The target was a type II toxin-antitoxin system RelE/ParE family toxin from Ectothiorhodospiraceae.

Target sequence: MRYTPWKVRVVPLAEKEIRALPPDLQARYLRLVDVIQDHGPGVLGMPHARQVEGKIWELRLKGRDGIARALYVCAASREVVVLHAFVKKSQKTPRRAIDTARKRWEEYL

Starting antibody Fv, numbered sequentially along each chain: VH: EVQLVESGGGLVQPGGSLRLSCAASGFTFSSYRMNWVRQAPGKGLEWVSWIYRDGLYKYYADSVKGRFTISRDNAKNSLSLQMNSLRDEDTAVYYCARELLTPYGWGMDVWGQGTTVTVSS VL: DIQMTQSPSSVSASVGDRVTITCRASQGIDNDLAWYQQKPGKAPKFLIYAASILHSGVPSRFSGSGSGTDFTLTISSLQPEDFATYYCLQYYSSSYTFGGGTKVEIK

The two are predicted to dock like this:
Amino acid sequence: MRYTPWKVRVVPLAEKEIRALPPDLQARYLRLVDVIQDHGPGVLGMPHARQVEGKIWELRLKGRDGIARALYVCAASREVVVLHAFVKKSQKTPRRAIDTARKRWEEYL
Amino acid sequence: EVQLVESGGGLVQPGGSLRLSCAASGFTFSSYRMNWVRQAPGKGLEWVSWIYRDGLYKYYADSVKGRFTISRDNAKNSLSLQMNSLRDEDTAVYYCARELLTPYGWGMDVWGQGTTVTVSS
Amino acid sequence: DIQMTQSPSSVSASVGDRVTITCRASQGIDNDLAWYQQKPGKAPKFLIYAASILHSGVPSRFSGSGSGTDFTLTISSLQPEDFATYYCLQYYSSSYTFGGGTKVEIK
């Protein structure tokens, strides 16, 4: 029996990005989302999650297929919103990824 | 009490099909990932497939990929395994199992008693 | 797929003995390893996850250790109910893999 479930919402563009992840990284993401849903985001820390800028946090996905990140915010009322996911092999700057997540958060409200 | 009960096993010829079911009770089925694991006579355990809690993400062992389809009906608390193009090496006891998730790791904490599939000419 | 090699394949032991079972992964799997016990005619029973954490209700004579590629299950003082086959399972990848099993028999 679950007493206080958290919700994990994934914005449509982030869901597309997650579905495109390599299988082992996708499975890693799903495991961390399950921990958030069942136990809350506060039980996660390094190496699995860290704050990146302001309200934006990152899930750190590492597996056989490489490295990826999923950017999220904790919203009110026990809700986590996943905003952007990407594979970390293209030398993308953290700023571009953060800006993408911020824009999507603003549209989510 | 948490319970898993498999059904649908039987005797089938090579190339045939069979659908296994697993009825879940005593817990919130839709909150758990589910697995199929099999064991050939006199052999060790072999993981077959798992399905995410929402039913949208599915993963398979290479030995069954393309032939077996895992699915779930969260409204009916049931897990299924559709087995097509069956081969002699698919002969086994098939177990369904619930995943337990903790912040530190996970495992398959509740198992059914299994259903037997025999693929024979 | 990640290969899991268990050794020994069987061991004969007496009640009270210390029994050690090893499991080796073909690549690093961090601590994403579980241990299961199975008695003849029965479904497997979950013992240990995260290589070293005992599942609820598992007796303290069971312990696990290791990380990366090499893992050990230890039974510190074997009891009559511990005669069974033991399996490791890696869950590091999206495709899980059991080891071949280690049968613990009465000497």

All structures and binding outcomes here are predictions from modeled interfaces, not measurements.

The first mutant combined heavy-chain Y52→G, R53→S and T102→D. Y52 had rested against target L30 and D34, hydrogen-bonding to the latter. R53 had formed salt bridges with target D34 and D38 and a hydrogen bond to Q37, while T102 had only grazed target V35 and H39. This variant was predicted to lose much of the starting design's affinity. It could not be placed reliably on the target, plausibly because small side chains gave up both nonpolar contact and charge pairing.

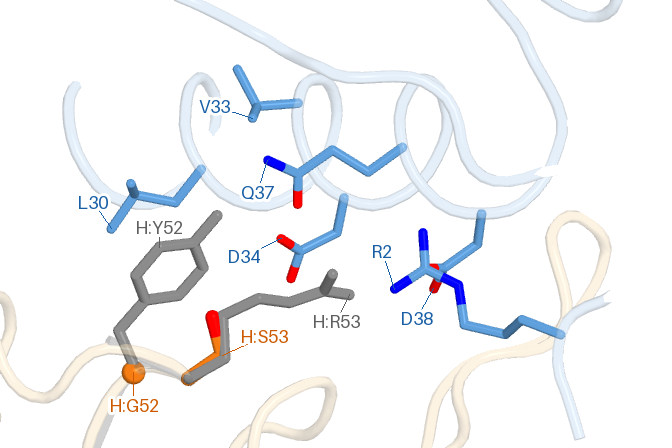
Heavy-chain R53→S and Y52→G are overlaid on the earlier pose near target L30, D34, Q37 and D38, with old side chains gray, new ones orange and target residues blue. Each close-up shows one of several predicted models, with close polar atoms joined by dashes; the text goes by what most predictions agree on, which may be fewer bonds.

The next mutant changed the same residues, which faced the target from L30 to H39, through heavy-chain Y52→W, R53→N and T102→H. This set was computed to worsen binding greatly, and its pose was uncertain. A large ring at 52 did not rescue a combination that again removed the arginine facing the target's aspartates.

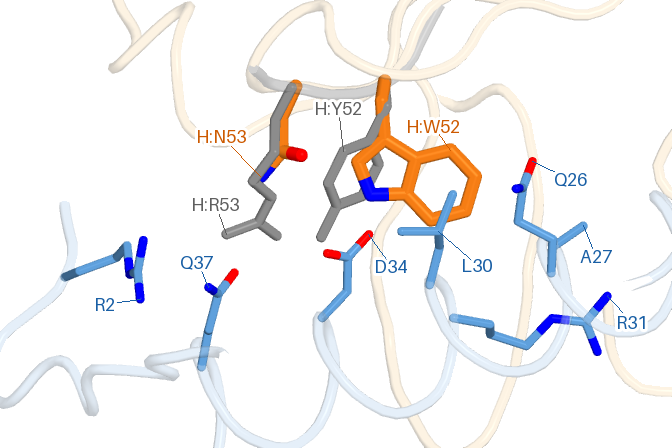
Heavy-chain Y52→W and R53→N are overlaid on the earlier pose near target L30, R31, D34 and Q37.

Heavy-chain Y52→L and R53→D, both at contacts with target D34, came with light-chain S93→N, whose serine had brushed target D24 and R64. The change hurt predicted binding badly and left no dependable model of the complex. An aspartate at 53 might have been repelled by target D34 and D38, although its effect was not isolated.

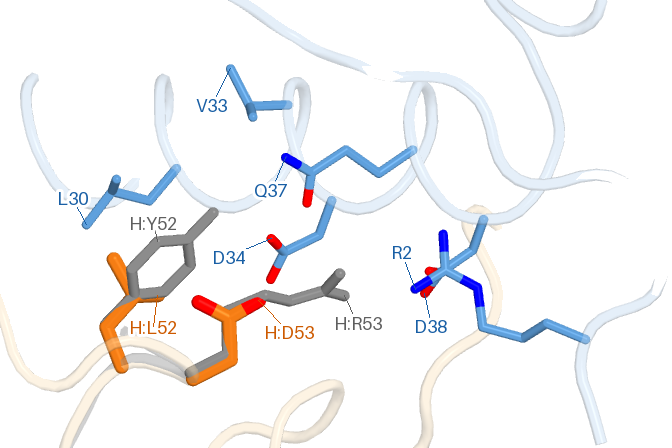
Heavy-chain Y52→L and R53→D are overlaid on the earlier pose near target L30, D34 and D38.

Heavy-chain Y52→L was then made alone, removing the ring beside target L30 and the hydrogen bond to D34. The variant lost a great deal of predicted affinity, again without a reliable pose. Leucine is hydrophobic but has no side-chain donor, which suggested that this position needed a polar partner for target D34 as well as bulk.

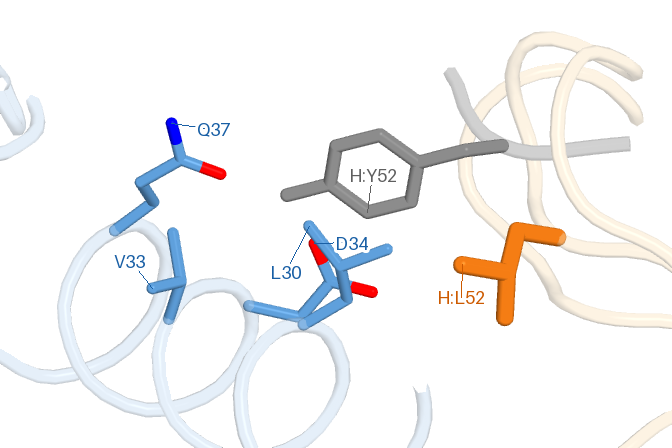
Heavy-chain Y52→L is shown with target L30, V33, D34 and Q37.

Consider heavy-chain P103→K, which replaced a CDR-H3 proline lying against target H39 and V43. It was predicted to leave binding about the same. The lysine only skimmed target H39, and light-chain Y92 lost contact with target R64, so the proline's fit appeared dispensable. The starting design remained the best design so far.

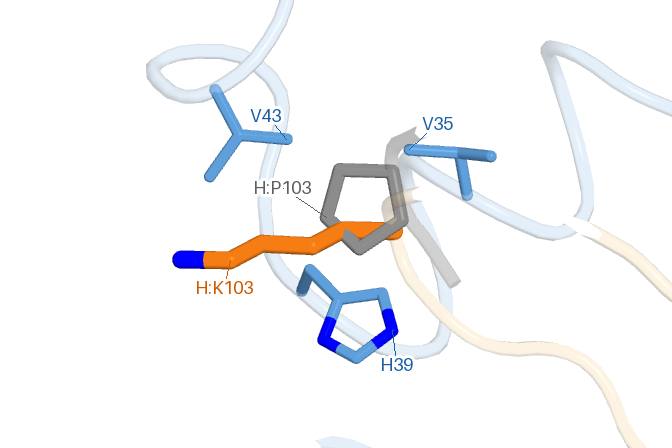
Heavy-chain P103→K is shown with target V35, H39 and V43.

Another mutant joined heavy-chain S31→I to light-chain S93→H and S94→N. S31 had made no lasting contact and S93 only faint ones, whereas S94 had hydrogen-bonded to target D24 through both backbone and side chain. The change was expected to hurt binding severely, and no trustworthy pose emerged. Larger residues may have disturbed the loop's fit around target D24, but no single replacement could be blamed.

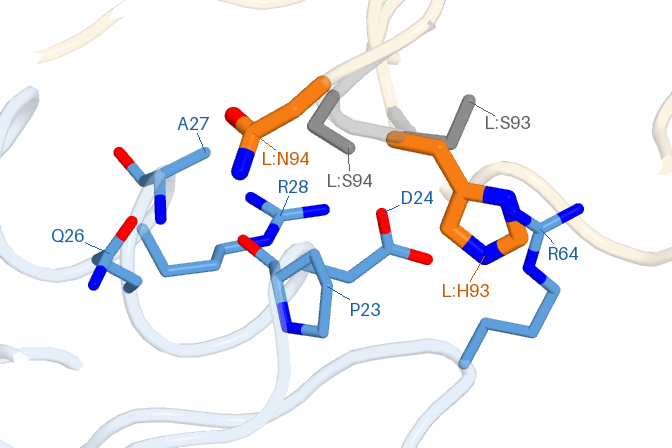
Light-chain S94→N and S93→H are overlaid on the earlier pose near target P23, D24 and R64.

Heavy-chain Y52→W and Y59→I were combined with light-chain Q27→D. The tyrosines had hydrogen-bonded to target D34 and Q26 respectively, and the glutamine had leaned on target R64. This variant's computed affinity fell sharply, and its placement was uncertain. Tryptophan may have been poorly shaped to reach target D34, though it was never tested alone.

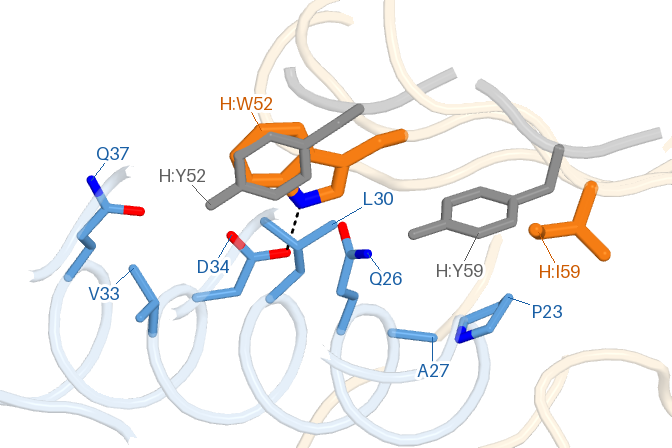
Heavy-chain Y52→W and Y59→I are shown with target P23, Q26, L30 and D34.

Consider next heavy-chain P103→M, again at the proline beside target H39 and V43. It left modeled binding essentially unchanged and was not kept. Methionine retained the contact with target V43. Like lysine, it suggested that this edge of the interface had room for a flexible side chain but gained little from one.

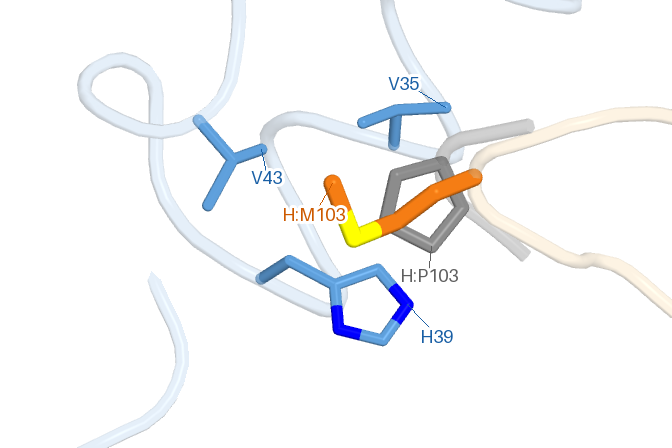
Heavy-chain P103→M is shown with target V35, H39 and V43.

Heavy-chain Y52→R replaced the tyrosine that had touched target L30 and hydrogen-bonded to D34. The change helped predicted binding and gave the best design so far. Arginine kept the contact with target L30 and formed a salt bridge with D34, probably supplying the mix of hydrocarbon reach and charge that glycine, leucine and tryptophan could not.

The interface also shifted elsewhere. Light-chain D1 and D30 gained salt bridges to target R64 and K62 respectively, while heavy-chain R33 lost its bridge to target D34 and light-chain D32 its bridge to target R31.

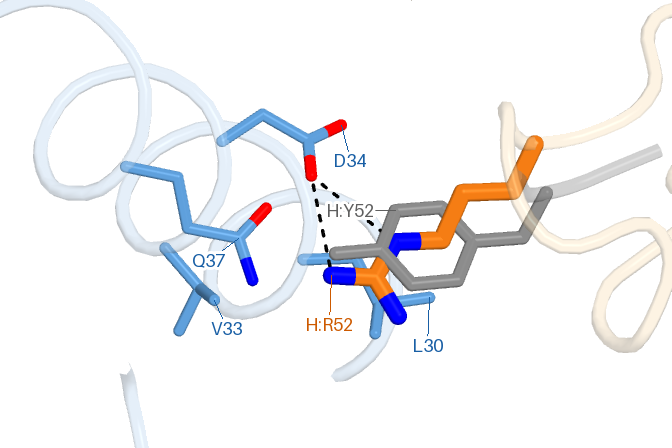
Heavy-chain Y52→R is shown with target L30, V33, D34 and Q37.

On that background, light-chain Y92→L replaced a ring lying against target G63, at a residue whose backbone hydrogen-bonded to target R28. The variant roughly kept its predicted affinity and was not adopted. Leucine preserved the backbone bond and touched target K62 and G63, although heavy-chain contacts with target Q26 and Q37 were lost. The ring itself seemed unnecessary.

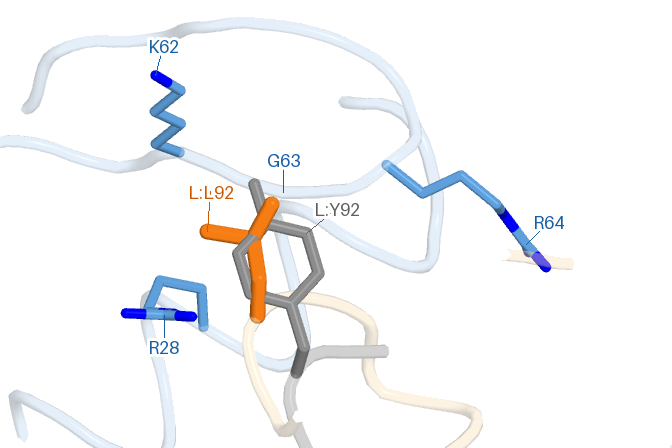
Light-chain Y92→L is shown with target R28, K62, G63 and R64.

Light-chain Y92→L returned alongside light-chain Y96→W and heavy-chain K58→T. Y96 had hydrogen-bonded to target R31, and K58 had had no stable partner on the target. The trio was computed to improve binding, and all three replacements entered the best design so far.

Light-chain W96 lay against target R31, while heavy-chain W106 reached target L32 and heavy-chain R33 regained its bridge to target D34. A broad indole ring suits arginine's flat, charged end, making W96 a plausible contributor. However, only Y92→L had been tested alone, so the gain belonged to the combination.

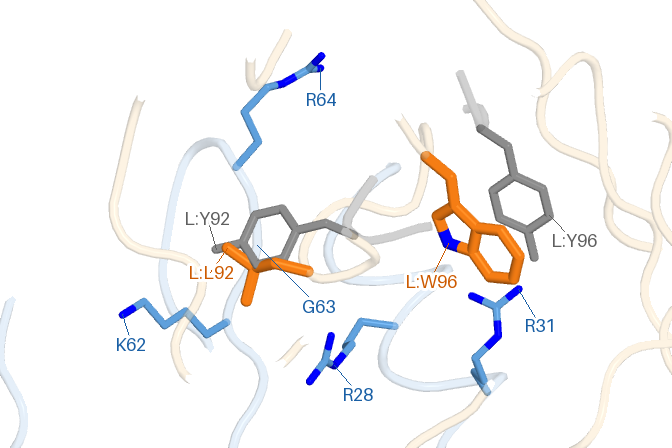
Light-chain Y92→L and Y96→W are shown with target R28, R31, K62 and G63.

Heavy-chain R33→N came next. The arginine had bridged to target D34 and hydrogen-bonded to the backbone of target L30, while pressing against the positively charged target R31. The change was predicted to help binding and was carried into the best design so far. Asparagine hydrogen-bonded to target D34, heavy-chain R53 recovered its bond to target Q37, and heavy-chain P103 met target V35. Relief of repulsion between the arginines probably outweighed the lost salt bridge.

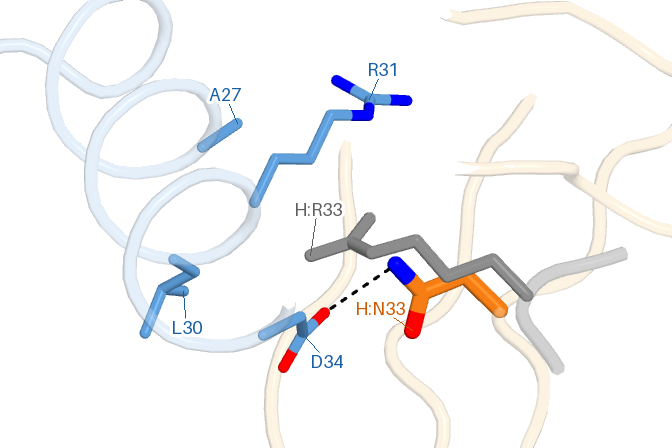
Heavy-chain R33→N is shown with target A27, L30, R31 and D34.

Heavy-chain N33→Y and Y104→E were then paired with light-chain L92→F. N33 had bonded to target D34, Y104 had made no persistent contact, and L92 had touched target G63. The variant held about the same predicted affinity and was set aside. Y33 kept the bond to target D34 and reached L30 and R31, F92 spread across target K62 to R64, and E104 stayed unengaged. The added contacts brought no clear benefit, perhaps partly because heavy-chain R53 lost its bond to target Q37.

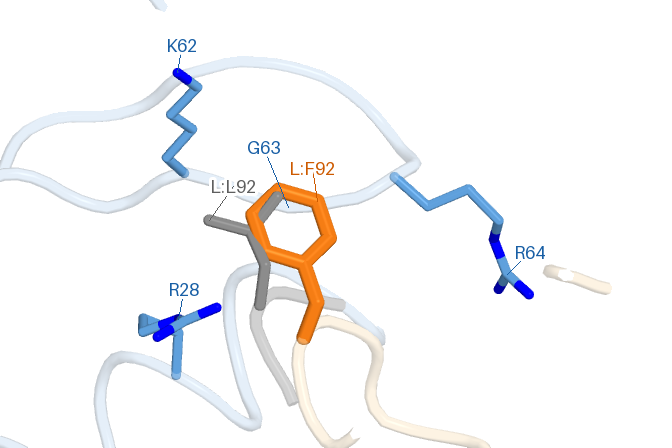
Light-chain L92→F is shown with target R28, K62, G63 and R64.

Consider heavy-chain Y59→G, which removed a ring that by then rested on target P23. It was expected to leave binding much as it was, and the tyrosine was retained. Glycine had no consistent contact with the target, implying that this peripheral interaction contributed little.

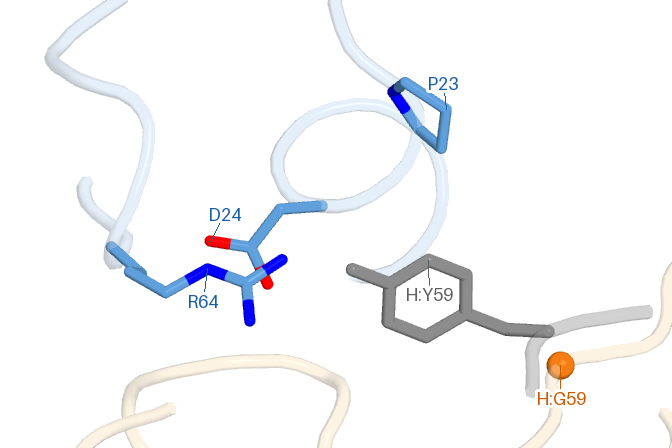
Heavy-chain Y59→G is shown with target P23, D24 and R64.

Heavy-chain E99→P replaced a glutamate that had lain against target R31 and formed a salt bridge with it. The change hurt modeled binding. Proline did not engage the target, and heavy-chain W50 also lost contact with target R31. Light-chain D32 gained a bridge to that arginine, but apparently could not compensate. The lost charge was a likely cause, though proline may also have constrained the base of CDR-H3.

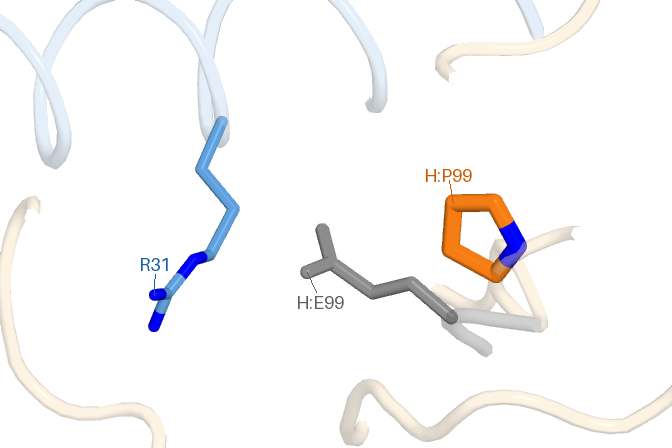
Heavy-chain E99→P is shown with target R31.

Heavy-chain L101→E was combined with light-chain D32→W and S94→K. L101 had nestled against target R31 and D34, D32 had bridged to target R28, and S94 had hydrogen-bonded to target D24. The variant suffered a large loss of predicted affinity.

E101 bonded to target H39 but sat near the acidic D38. W32 touched target R28 and H48 without the salt bridge, and K94 lost the side-chain bond to target D24 while approaching the basic R64. Mismatched charges probably outweighed the new contacts, although the replacements were not separated.

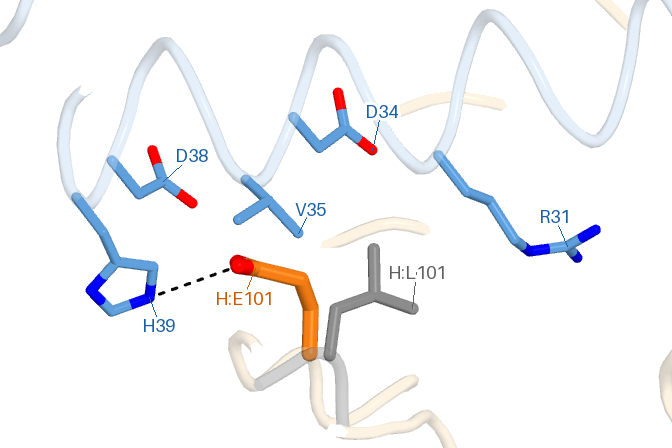
Heavy-chain L101→E is shown with target R31, D34, V35, D38 and H39.

Consider light-chain L92→Q, which put a polar side chain where leucine had touched target G63. It left predicted binding about level and was not kept. Glutamine contacted target K62, its backbone bonded to target R28, and a hydrogen bond to target D24 passed from light-chain S94 to S93. Position 92 again appeared tolerant of different chemistry.

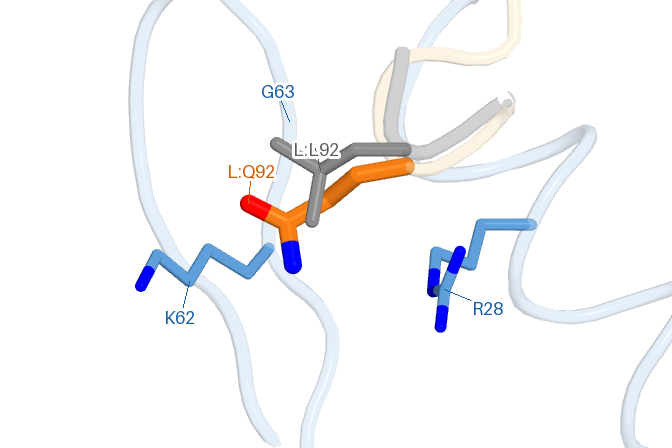
Light-chain L92→Q is shown with target R28, K62 and G63.

The best design overall carried heavy-chain R33→N, Y52→R and K58→T with light-chain Y92→L and Y96→W. It was predicted to bind far better than the start, and its interface was modeled with confidence.

Final sequence: VH: EVQLVESGGGLVQPGGSLRLSCAASGFTFSSYNMNWVRQAPGKGLEWVSWIRRDGLYTYYADSVKGRFTISRDNAKNSLSLQMNSLRDEDTAVYYCARELLTPYGWGMDVWGQGTTVTVSS VL: DIQMTQSPSSVSASVGDRVTITCRASQGIDNDLAWYQQKPGKAPKFLIYAASILHSGVPSRFSGSGSGTDFTLTISSLQPEDFATYYCLQYLSSSWTFGGGTKVEIK

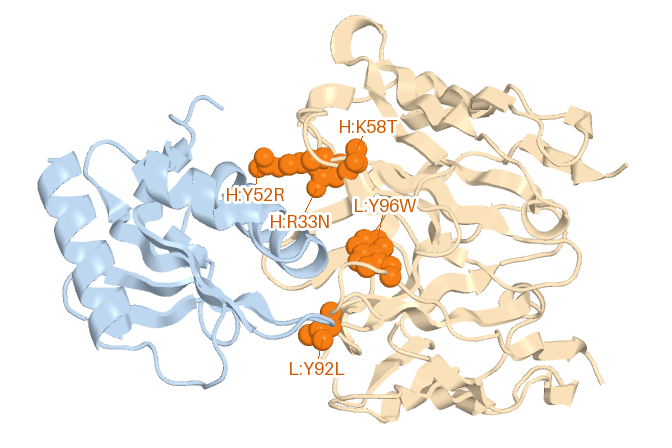
The whole final complex is shown with the target pale blue, the binder pale orange and side chains that differ from the start as orange spheres.

Taken together, the predictions favored a binder that matched the neighboring charges along the target's helix. Target D34 and D38 were best met by heavy-chain R52 and R53, with R52 also covering target L30, although position 53 was never changed alone. Target R31 was best surrounded by an acid at heavy-chain 99 and by aromatic or nonpolar side chains at heavy-chain 50, 101 and 106 and light-chain 96. At heavy-chain 33, between target R31 and D34, a neutral hydrogen-bond donor was preferred to arginine. The favored design also kept light-chain D32 against target R28 and a small hydroxyl at light-chain 94 against target D24, both tested only in combinations.

Heavy-chain 59 and 103 and light-chain 92 tolerated the single replacements tried. The predictions argued against leucine at heavy-chain 52, proline at heavy-chain 99, and combinations that removed central salt bridges or placed like charges side by side.